# Nanobody changes against a Serratia GrlR family regulatory protein

Target, a GrlR family regulatory protein from Serratia: MQNGLYAVVFSGVSDFGGGVVSVTDNSVNGGDAICFYQGRIEQSLGQMKLRLAVKKYNPNGATIFGNINEFTLDLTGDDKGNGNYEFKGAITGHPQAVIVINAKRVSHLI

Starting nanobody, numbered sequentially along the chain: QVQLVESGGGLVQAGGSLRLSCAASGLTLDLMVNGWFRQAPGKEREFVAAIMAFDLTAYADSVKGRFTISRDNSKNTQYLQMNSLKPEDTAVYYCAAMPFFRSSGRKDRDYWGQGTQVTVSS

Folding the sequences together gives this model.
């Protein structure tokens, strides 16, 4: 995944949200008003894989999955070109808790 | 007072097109994640499309290539252009707006329209 700052929109079954992440040498770090995220992109058989740890830091907020405070996402990424990426997957161990993440590179890192 | 007002729903034949509008007052859509959900009778509400800053868009797989979300900031209005409509697109369509920064983080702080009926006949 190209190094940079990314705007992200994420959608579940009945909710959506937005956030910002940085990508540095396949290390992903970011957050939104409710949660922060950490993970690492790995290439496997020509496919991007991302295991993303998500932790709620805002005690007054809810995630797009409800009252869960901490979870891991297992995601498969697709390079859509022009700094656009799509990641699809679910909460680790919960294949029906699905999420789609669309990311757009909005700046380089400084 | 915040309001989201949908318009543009109705009855259309399969293969036809509709354009839904969602006009906002009391908030600025440009500063938010904007989107559309739909609910068919007896089914759960499902995600259709979203748009945010930098024209970042997202679509449900079932509507990709047929639906286009857009925003006109000068009119504080978001749009859903629906082409090549199918009977399975029949639903009540809800526009929604979520503040990018939410101090409480509650779902009840997201803003929703009243819904507009879209009916696609075969």
């Amino acid at each position: 995944m190209q190094n940079g700052l990314y705007a992200v929109v994420f959608s579940g079954v009945s909710d959506f949200g937005g956030g910002v992440v940085s990508v540095t040498d396949n290390s992903v770090n970011g957050g939104d008003a409710i949660c922060f995220y950490q993970g690492r992109i790995e290439q496997s058989l020509g496919q991007m894989k991302l295991r993303l740890a998500v932790k709620k830091y805002n005690p007054n907020g809810a995630t797009i999955f409800g009252n869960i405070n901490e979870f891991t996402l297992d995601l498969t990424g697709d390079d859509k070109g022009n700094g656009n990426y799509e990641f699809k997957g679910a909460i680790t161990g919960h294949p029906q808790a699905v999420i789609v993440i669309n990311a757009k590179r909005v700046s380089h890192l400084i | 007072q915040v309001q989201l007002v949908e318009s543009g729903g109705g009855l259309v034949q399969a293969g036809g097109s509709l354009r839904l509008s969602c006009a906002a007052s009391g908030l600025t859509l440009d500063l938010m994640v904007n989107g559309w959900f739909r609910q068919a009778p007896g089914k759960e509400r499902e995600f259709v499309a979203a748009i945010m800053a930098f024209d970042l868009t997202a679509y449900a797989d079932s509507v990709k290539g047929r639906f286009t979300i857009s925003r006109d900031n000068s009119k504080n209005t978001q749009y859903l252009q629906m082409n090549s409509l199918k009977p399975e697109d029949t639903a009540v369509y809800y526009c929604a707006a979520m503040p990018f920064f939410r101090s409480s983080g509650r779902k009840d702080r997201d803003y929703w329209g009243q819904g507009t009926q879209v009916t696609v006949s075969s």

All structures and binding effects here are computed predictions, not measurements.

## F54L and F100Y

Problem: How does the starting nanobody fare with F54L in CDR2 and F100Y in CDR3?

Solution: The candidate scores far below it. Binder Phe54 originally packs against target Ala7 and Val106, and binder Phe100 against Gly18 and Gly19. No reliable pose emerges, so the responsible change is unclear.

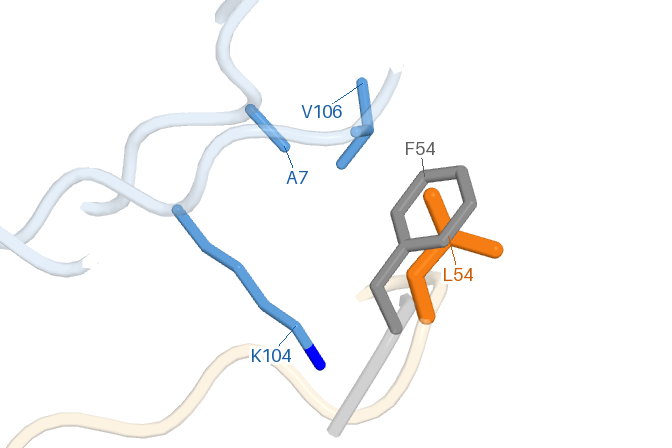
F54L near target Ala7, Lys104 and Val106, with the old side chain gray, the new orange and the target blue. These views use one predicted model apiece and draw its polar contacts as dashes; some don't hold up in repeat predictions, and the text doesn't count them.

## F54D and G105S

Problem: What follows from F54D together with G105S in CDR3?

Solution: This pair falls far behind in the prediction, without a dependable pose. Aspartate puts charge where the binder's ring met nonpolar side chains, a plausible cost. Binder Gly105 only grazed target Asn60 and Gly61, but its change may also matter.

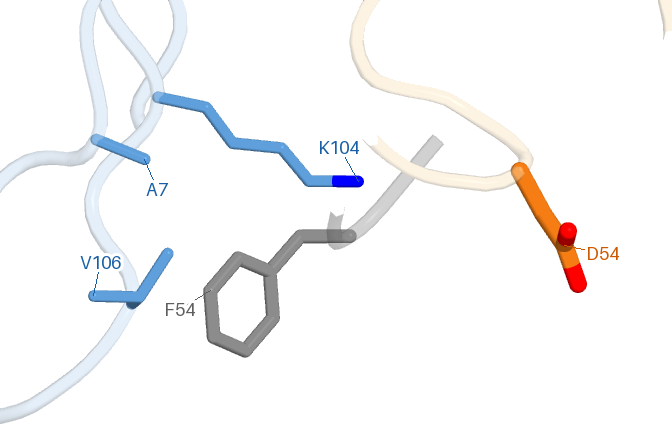
F54D, overlaid on the earlier pose, near target Ala7, Lys104 and Val106.

## F54L and S103W

Problem: What if F54L accompanies S103W in CDR3?

Solution: The candidate scores far below the incumbent, and its placement is uncertain. Binder Ser103 had no stable target contact. Two poor candidates now share F54L, which casts suspicion on it without isolating it.

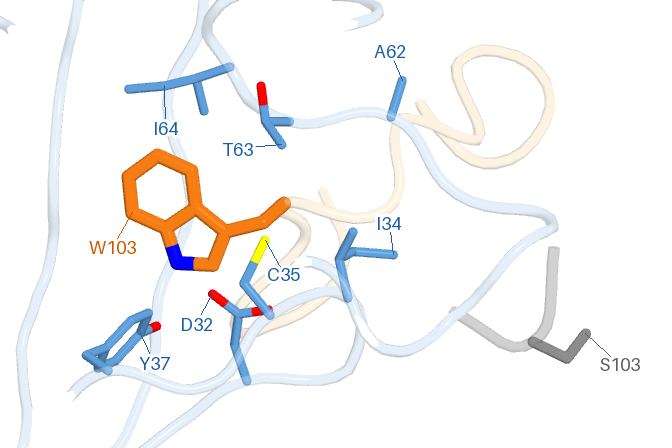
S103W, overlaid on the earlier pose, near target Asp32, Ile34 and Tyr37.

## G35A and F101W

Problem: How do G35A in CDR1 and F101W in CDR3 compare with the incumbent?

Solution: They come out behind in the prediction. Binder Ala35 and Trp101 turn glancing contacts with target Phe16 and Ala33, respectively, into packing. However, binder Leu56, Ala58 and Ala96 each lose a contact, so the added bulk may disturb the fit elsewhere.

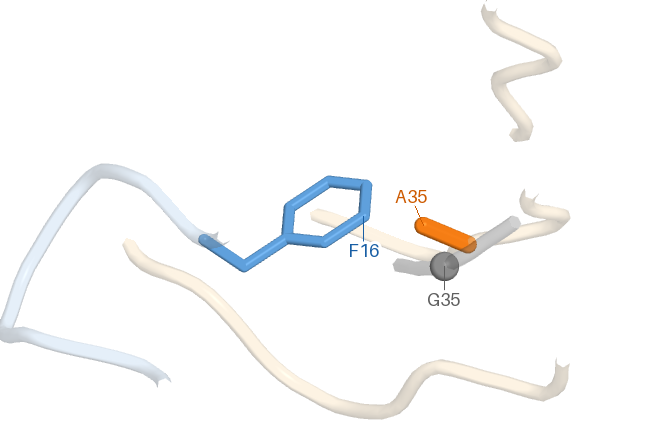
G35A beside target Phe16.

## F54H

Problem: Can histidine stand in for the binder's Phe54?

Solution: F54H scores far below the incumbent. His54 keeps the backbone hydrogen bond to target Lys104 and packs against Lys104 and Val106, but loses Ala7. A smaller, more polar ring probably covers this nonpolar patch poorly.

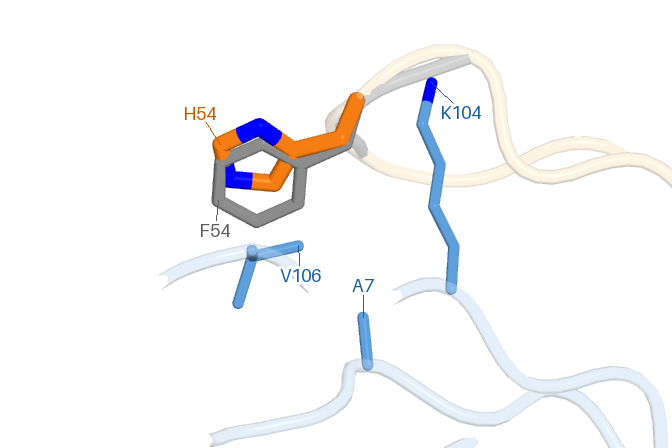
F54H near target Ala7, Lys104 and Val106.

## A58I and F101G

Problem: What happens with A58I in CDR2 and F101G in CDR3?

Solution: The candidate comes out ahead in the prediction and becomes the incumbent, carrying both changes forward. Binder Ala58 reached only target Asn102, whereas Ile58 also packs against Val9, Phe10 and Val100, nonpolar residues suited to its branched hydrocarbon. Binder Thr57 gains a backbone hydrogen bond to Asn102.

Binder Gly101 replaces a ring that merely brushed target Ala33 and forms a backbone-to-backbone hydrogen bond with Gly18. Either change, or both, could explain the gain.

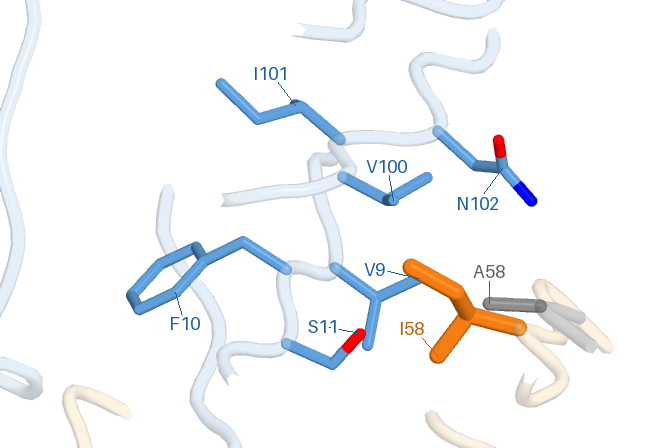
A58I among target Val9, Phe10, Val100 and Asn102.

## V33F and I58S

Problem: Where does V33F in CDR1, combined with I58S, place?

Solution: It scores below the new incumbent. Binder Phe33 keeps target Phe16 and trades Gly17 for Gly18. Binder Ser58 hydrogen-bonds to target Ser11 and Asn102 but gives up packing on Phe10 and Val100. Polar bonds may not repay that lost burial, though Phe33 could share the blame.

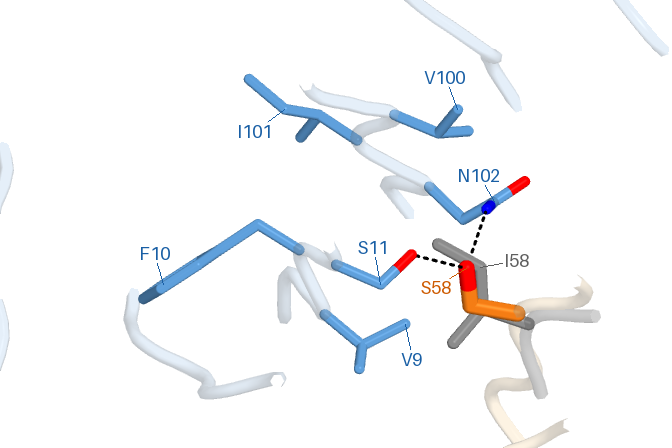
I58S near target Val9, Ser11, Val100 and Asn102.

## A96M

Problem: What does the longer side chain of A96M do in CDR3?

Solution: The prediction puts it far behind. Binder Met96 packs against target Phe16, which alanine hardly reached, but binder Val33, Phe37 and Ile58 lose Gly17, Ser14 and Asn102, respectively. Crowding around Phe16 is a likely cause.

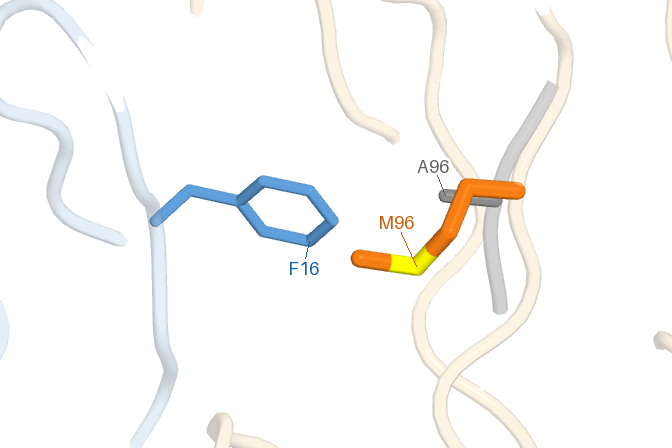
A96M beside target Phe16.

## A50I

Problem: How does A50I in CDR2 fare?

Solution: It scores far below the incumbent. Both side chains pack against target Phe16, but with isoleucine, binder Phe47 loses that ring and binder Val33 loses Gly17. Despite gains elsewhere, the branched residue appears to displace its neighbors.

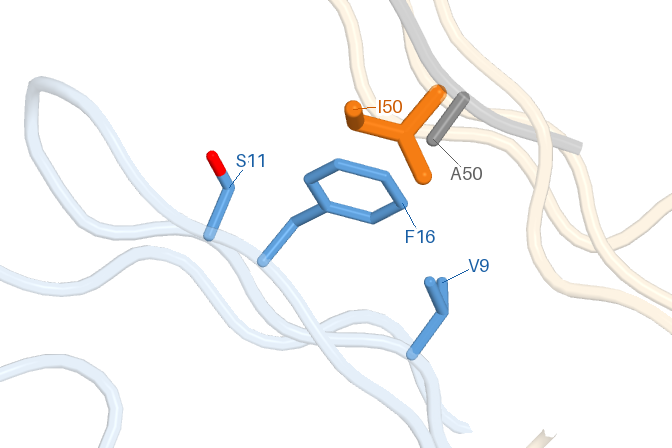
A50I near target Val9, Ser11 and Phe16.

## R102M

Problem: What is the effect of removing a CDR3 charge with R102M?

Solution: The candidate comes out behind in the prediction. Binder Arg102 packs against target Ile34 and Thr63 and hydrogen-bonds to the backbone of Ala62 and Thr63. Methionine retains only Ile34, and its inability to donate those bonds probably matters.

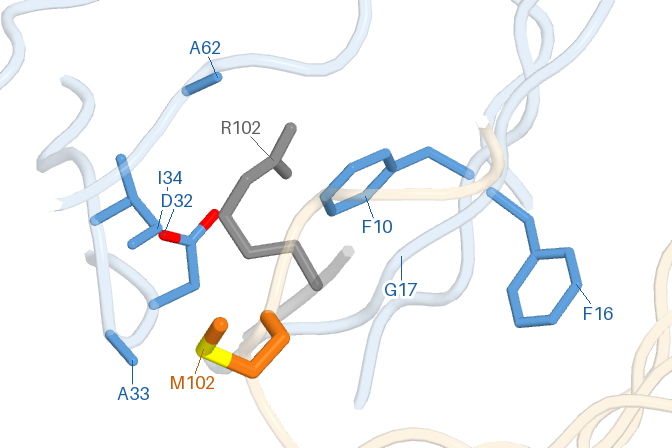
R102M near target Asp32, Ile34 and Ala62.

## F54I

Problem: How does the aliphatic change F54I compare?

Solution: It scores below the incumbent. Binder Ile54 only skims target Ala7, Lys104 and Val106, without the earlier backbone hydrogen bond. Together with histidine, this suggests the site favors both the reach and the nonpolar surface of phenylalanine.

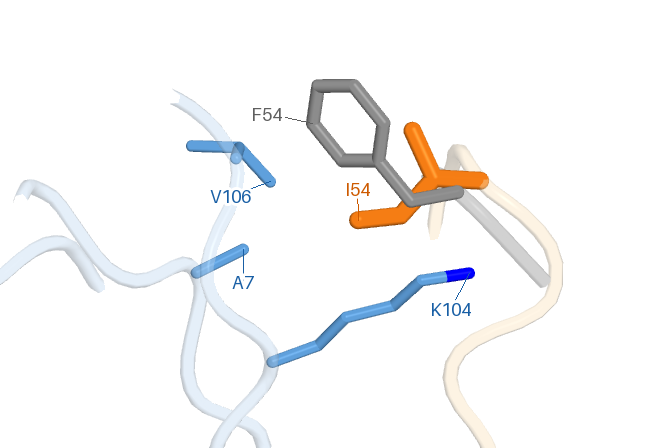
F54I near target Ala7, Lys104 and Val106.

## L56F and G101A

Problem: What comes of L56F in CDR2 with G101A in CDR3?

Solution: The pair lands far behind in the prediction, with no trustworthy pose. Binder Leu56 nestled among target Ala7, Val8, Val9, Asn102 and Lys104, where a ring may not fit. Alanine could also restrict the backbone that lets binder Gly101 bond to target Gly18.

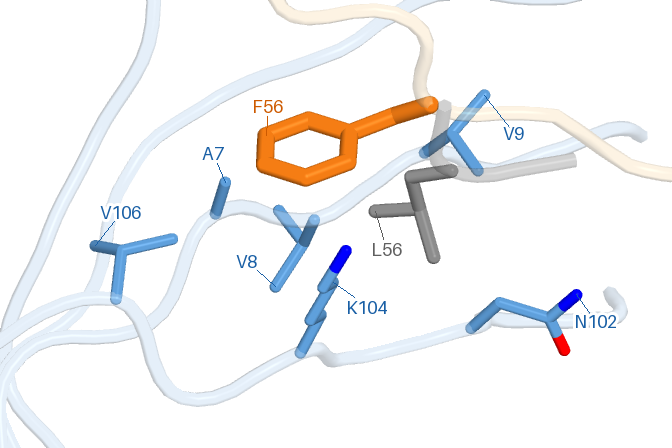
L56F near target Ala7, Val9, Asn102 and Lys104.

## M52I

Problem: Does M52I in CDR2 alter the ranking?

Solution: It scores below the incumbent. Both binder residues pack against target Val9, and binder Phe100 even gains Gly19 and Val20. The contacts do not explain this result.

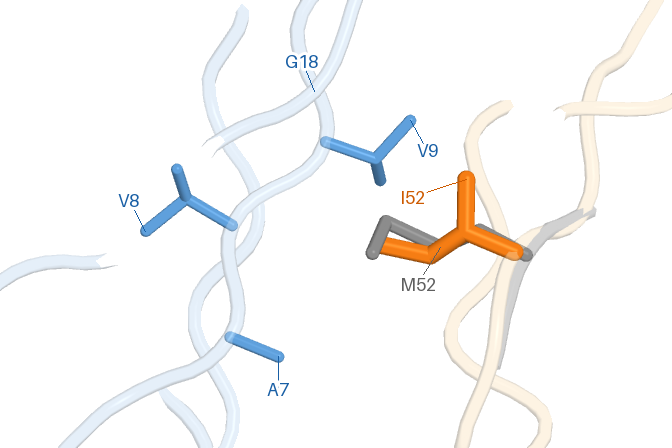
M52I near target Ala7, Val9 and Gly18.

## L56Y and I58M

Problem: How do the CDR2 changes L56Y and I58M fare together?

Solution: They fall far behind in the prediction, and no convincing pose forms. Both replace binder residues that spanned the target strands bearing Val9 and Asn102. A ring at binder position 56 is again suspect, but again is not tested alone.

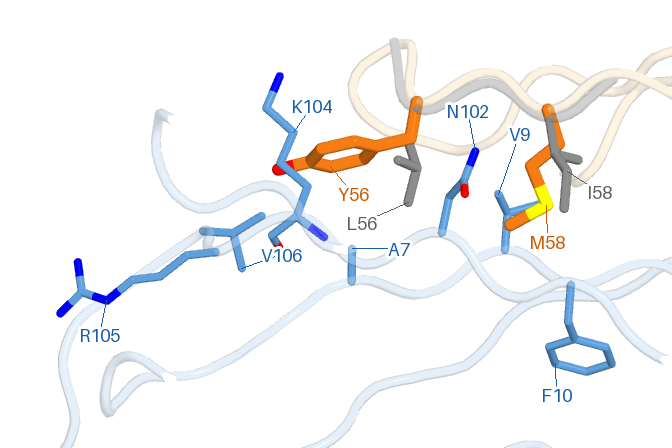
L56Y and I58M, overlaid on the earlier pose, near target Val9, Asn102 and Lys104.

## F54D and R102Y

Problem: What results from pairing F54D with R102Y?

Solution: The candidate scores far below the incumbent. Binder Asp54 holds no lasting target contact, and nearby Met52 loses target Val9. Binder Tyr102 packs against target Ala33 and Ile34 but lacks arginine's hydrogen bonds. Both losses may contribute.

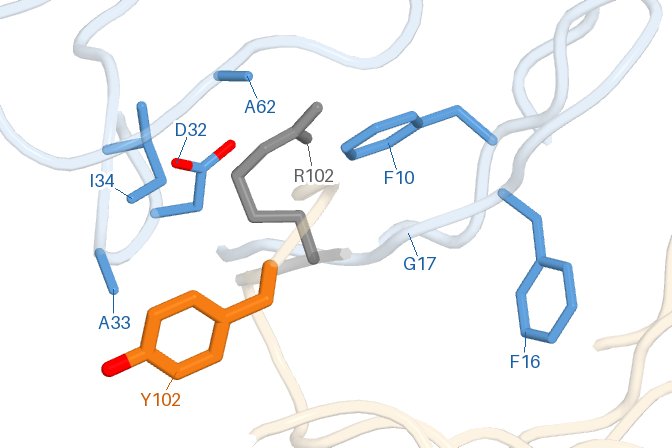
R102Y near target Ala33, Ile34 and Ala62.

## N34V and R106S

Problem: What do N34V in CDR1 and R106S in CDR3 do?

Solution: The candidate comes out about level in the prediction, and the incumbent stays. Binder position 34 just grazes target Phe16 either way, while Ser106 drops arginine's faint contact with target Asn60. Neither side chain seems to contribute much.

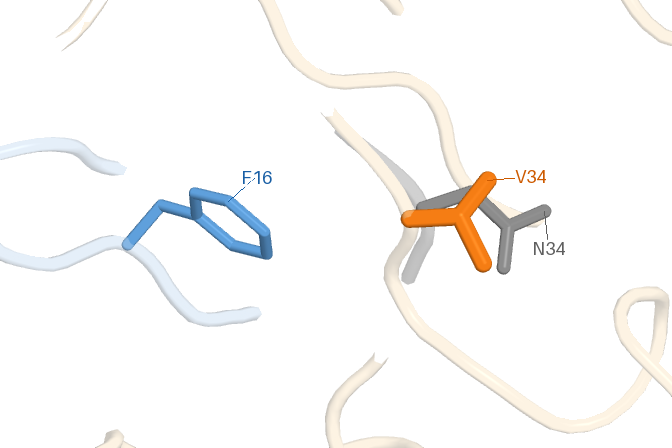
N34V near target Phe16.

## V33L

Problem: How does the binder respond to V33L alone?

Solution: This candidate scores above the incumbent and replaces it. Binder Leu33 keeps valine's packing on target Phe16 and Gly17 and extends to Gly18. Glycines leave the strand's backbone exposed, and the longer side chain plausibly covers it better. Binder Ile58 also gains target Ser11, while binder Phe37 loses Ser14 and Arg102 loses Ile34.

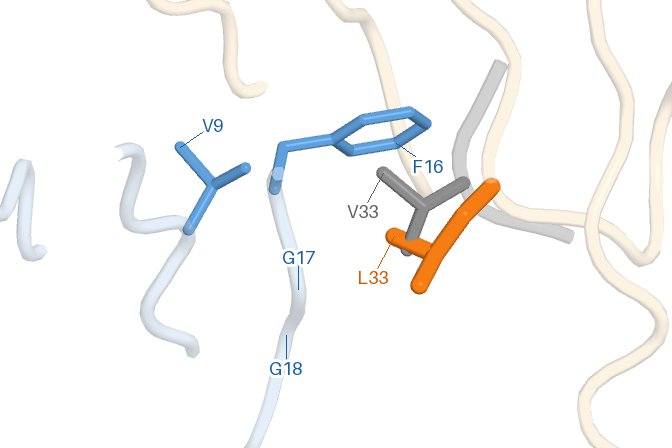
V33L near target Phe16, Gly17 and Gly18.

## M98L

Problem: What does M98L in CDR3 bring?

Solution: It roughly ties in the prediction and is not kept. Binder Leu98 packs against target Phe16, which methionine only brushed, and binder Arg102 gains a salt bridge to target Asp32. Binder Ile58 loses target Ser11, so gains and losses may cancel.

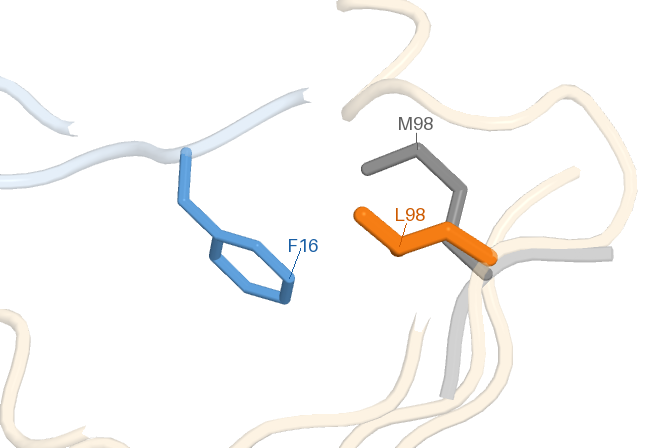
M98L beside target Phe16.

## M52L and S103T

Problem: How do M52L and S103T compare with the incumbent?

Solution: They score far below it. Binder Thr103 packs against target Phe10, Asp32 and Ile34, where serine had no steady partner. Yet binder Leu52 scarcely reaches target Val9, and binder Phe54 and Leu56 lose Ala7 and Lys104, respectively. A loosened CDR2 may outweigh the CDR3 gain.

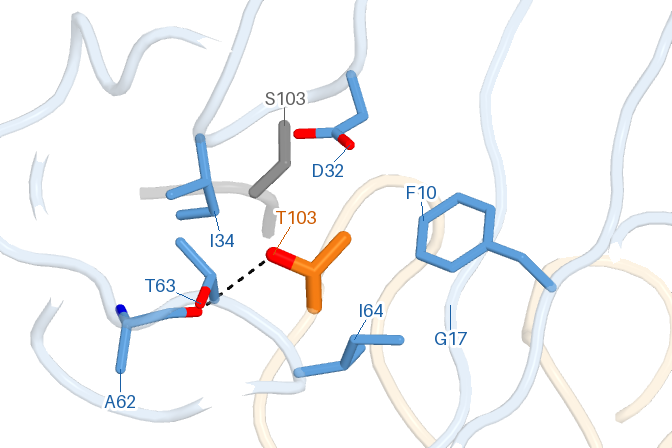
S103T, with the old binder overlaid on the new pose, near target Phe10, Asp32 and Ile34.

## The resulting design

The best design carries V33L, A58I and F101G. It comes out far ahead of the start in the prediction, with a confidently modelled interface.

Final sequence: QVQLVESGGGLVQAGGSLRLSCAASGLTLDLMLNGWFRQAPGKEREFVAAIMAFDLTIYADSVKGRFTISRDNSKNTQYLQMNSLKPEDTAVYYCAAMPFGRSSGRKDRDYWGQGTQVTVSS

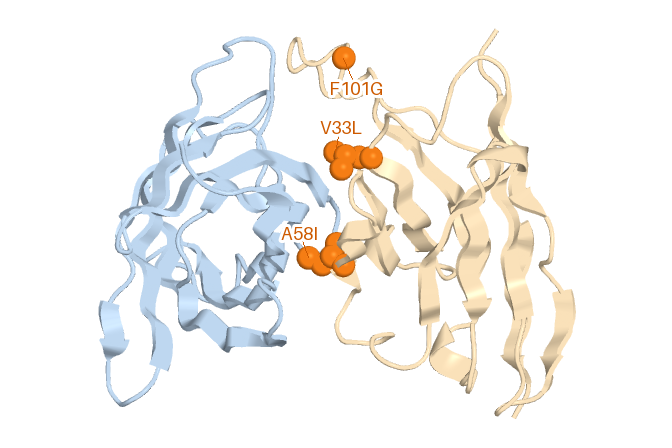
The final complex, with the target pale blue, the binder pale orange and side chains differing from the start as orange spheres.

## What this target wants from a binder

The predictions favor nonpolar side chains of the right size across the target's strands. In the binder's CDR2, that means methionine at 52 against target Val9, phenylalanine at 54 over Ala7 and Val106, and leucine at 56 and isoleucine at 58 spanning Val9 and Asn102. Backbone hydrogen bonds to target Asn102 and Lys104 accompany this packing.

Around target Phe16, they favor binder Leu33 alongside framework Phe37 and Phe47, with small alanines at 50 and 96. Binder Asp61 and Lys64 keep salt bridges to target Lys88 and Glu86, although neither is varied. Glycine at binder 101 and arginine at 102 are also favored, less securely: glycine is never tested alone, and neither holds a steady contact in the final model.

The predictions argue against replacing binder Phe54 or Met52, enlarging positions 50 or 96 and, more tentatively, putting a ring at 56 or a small polar residue at 58. A new contact is no guarantee of a predicted gain, especially when neighboring residues lose theirs.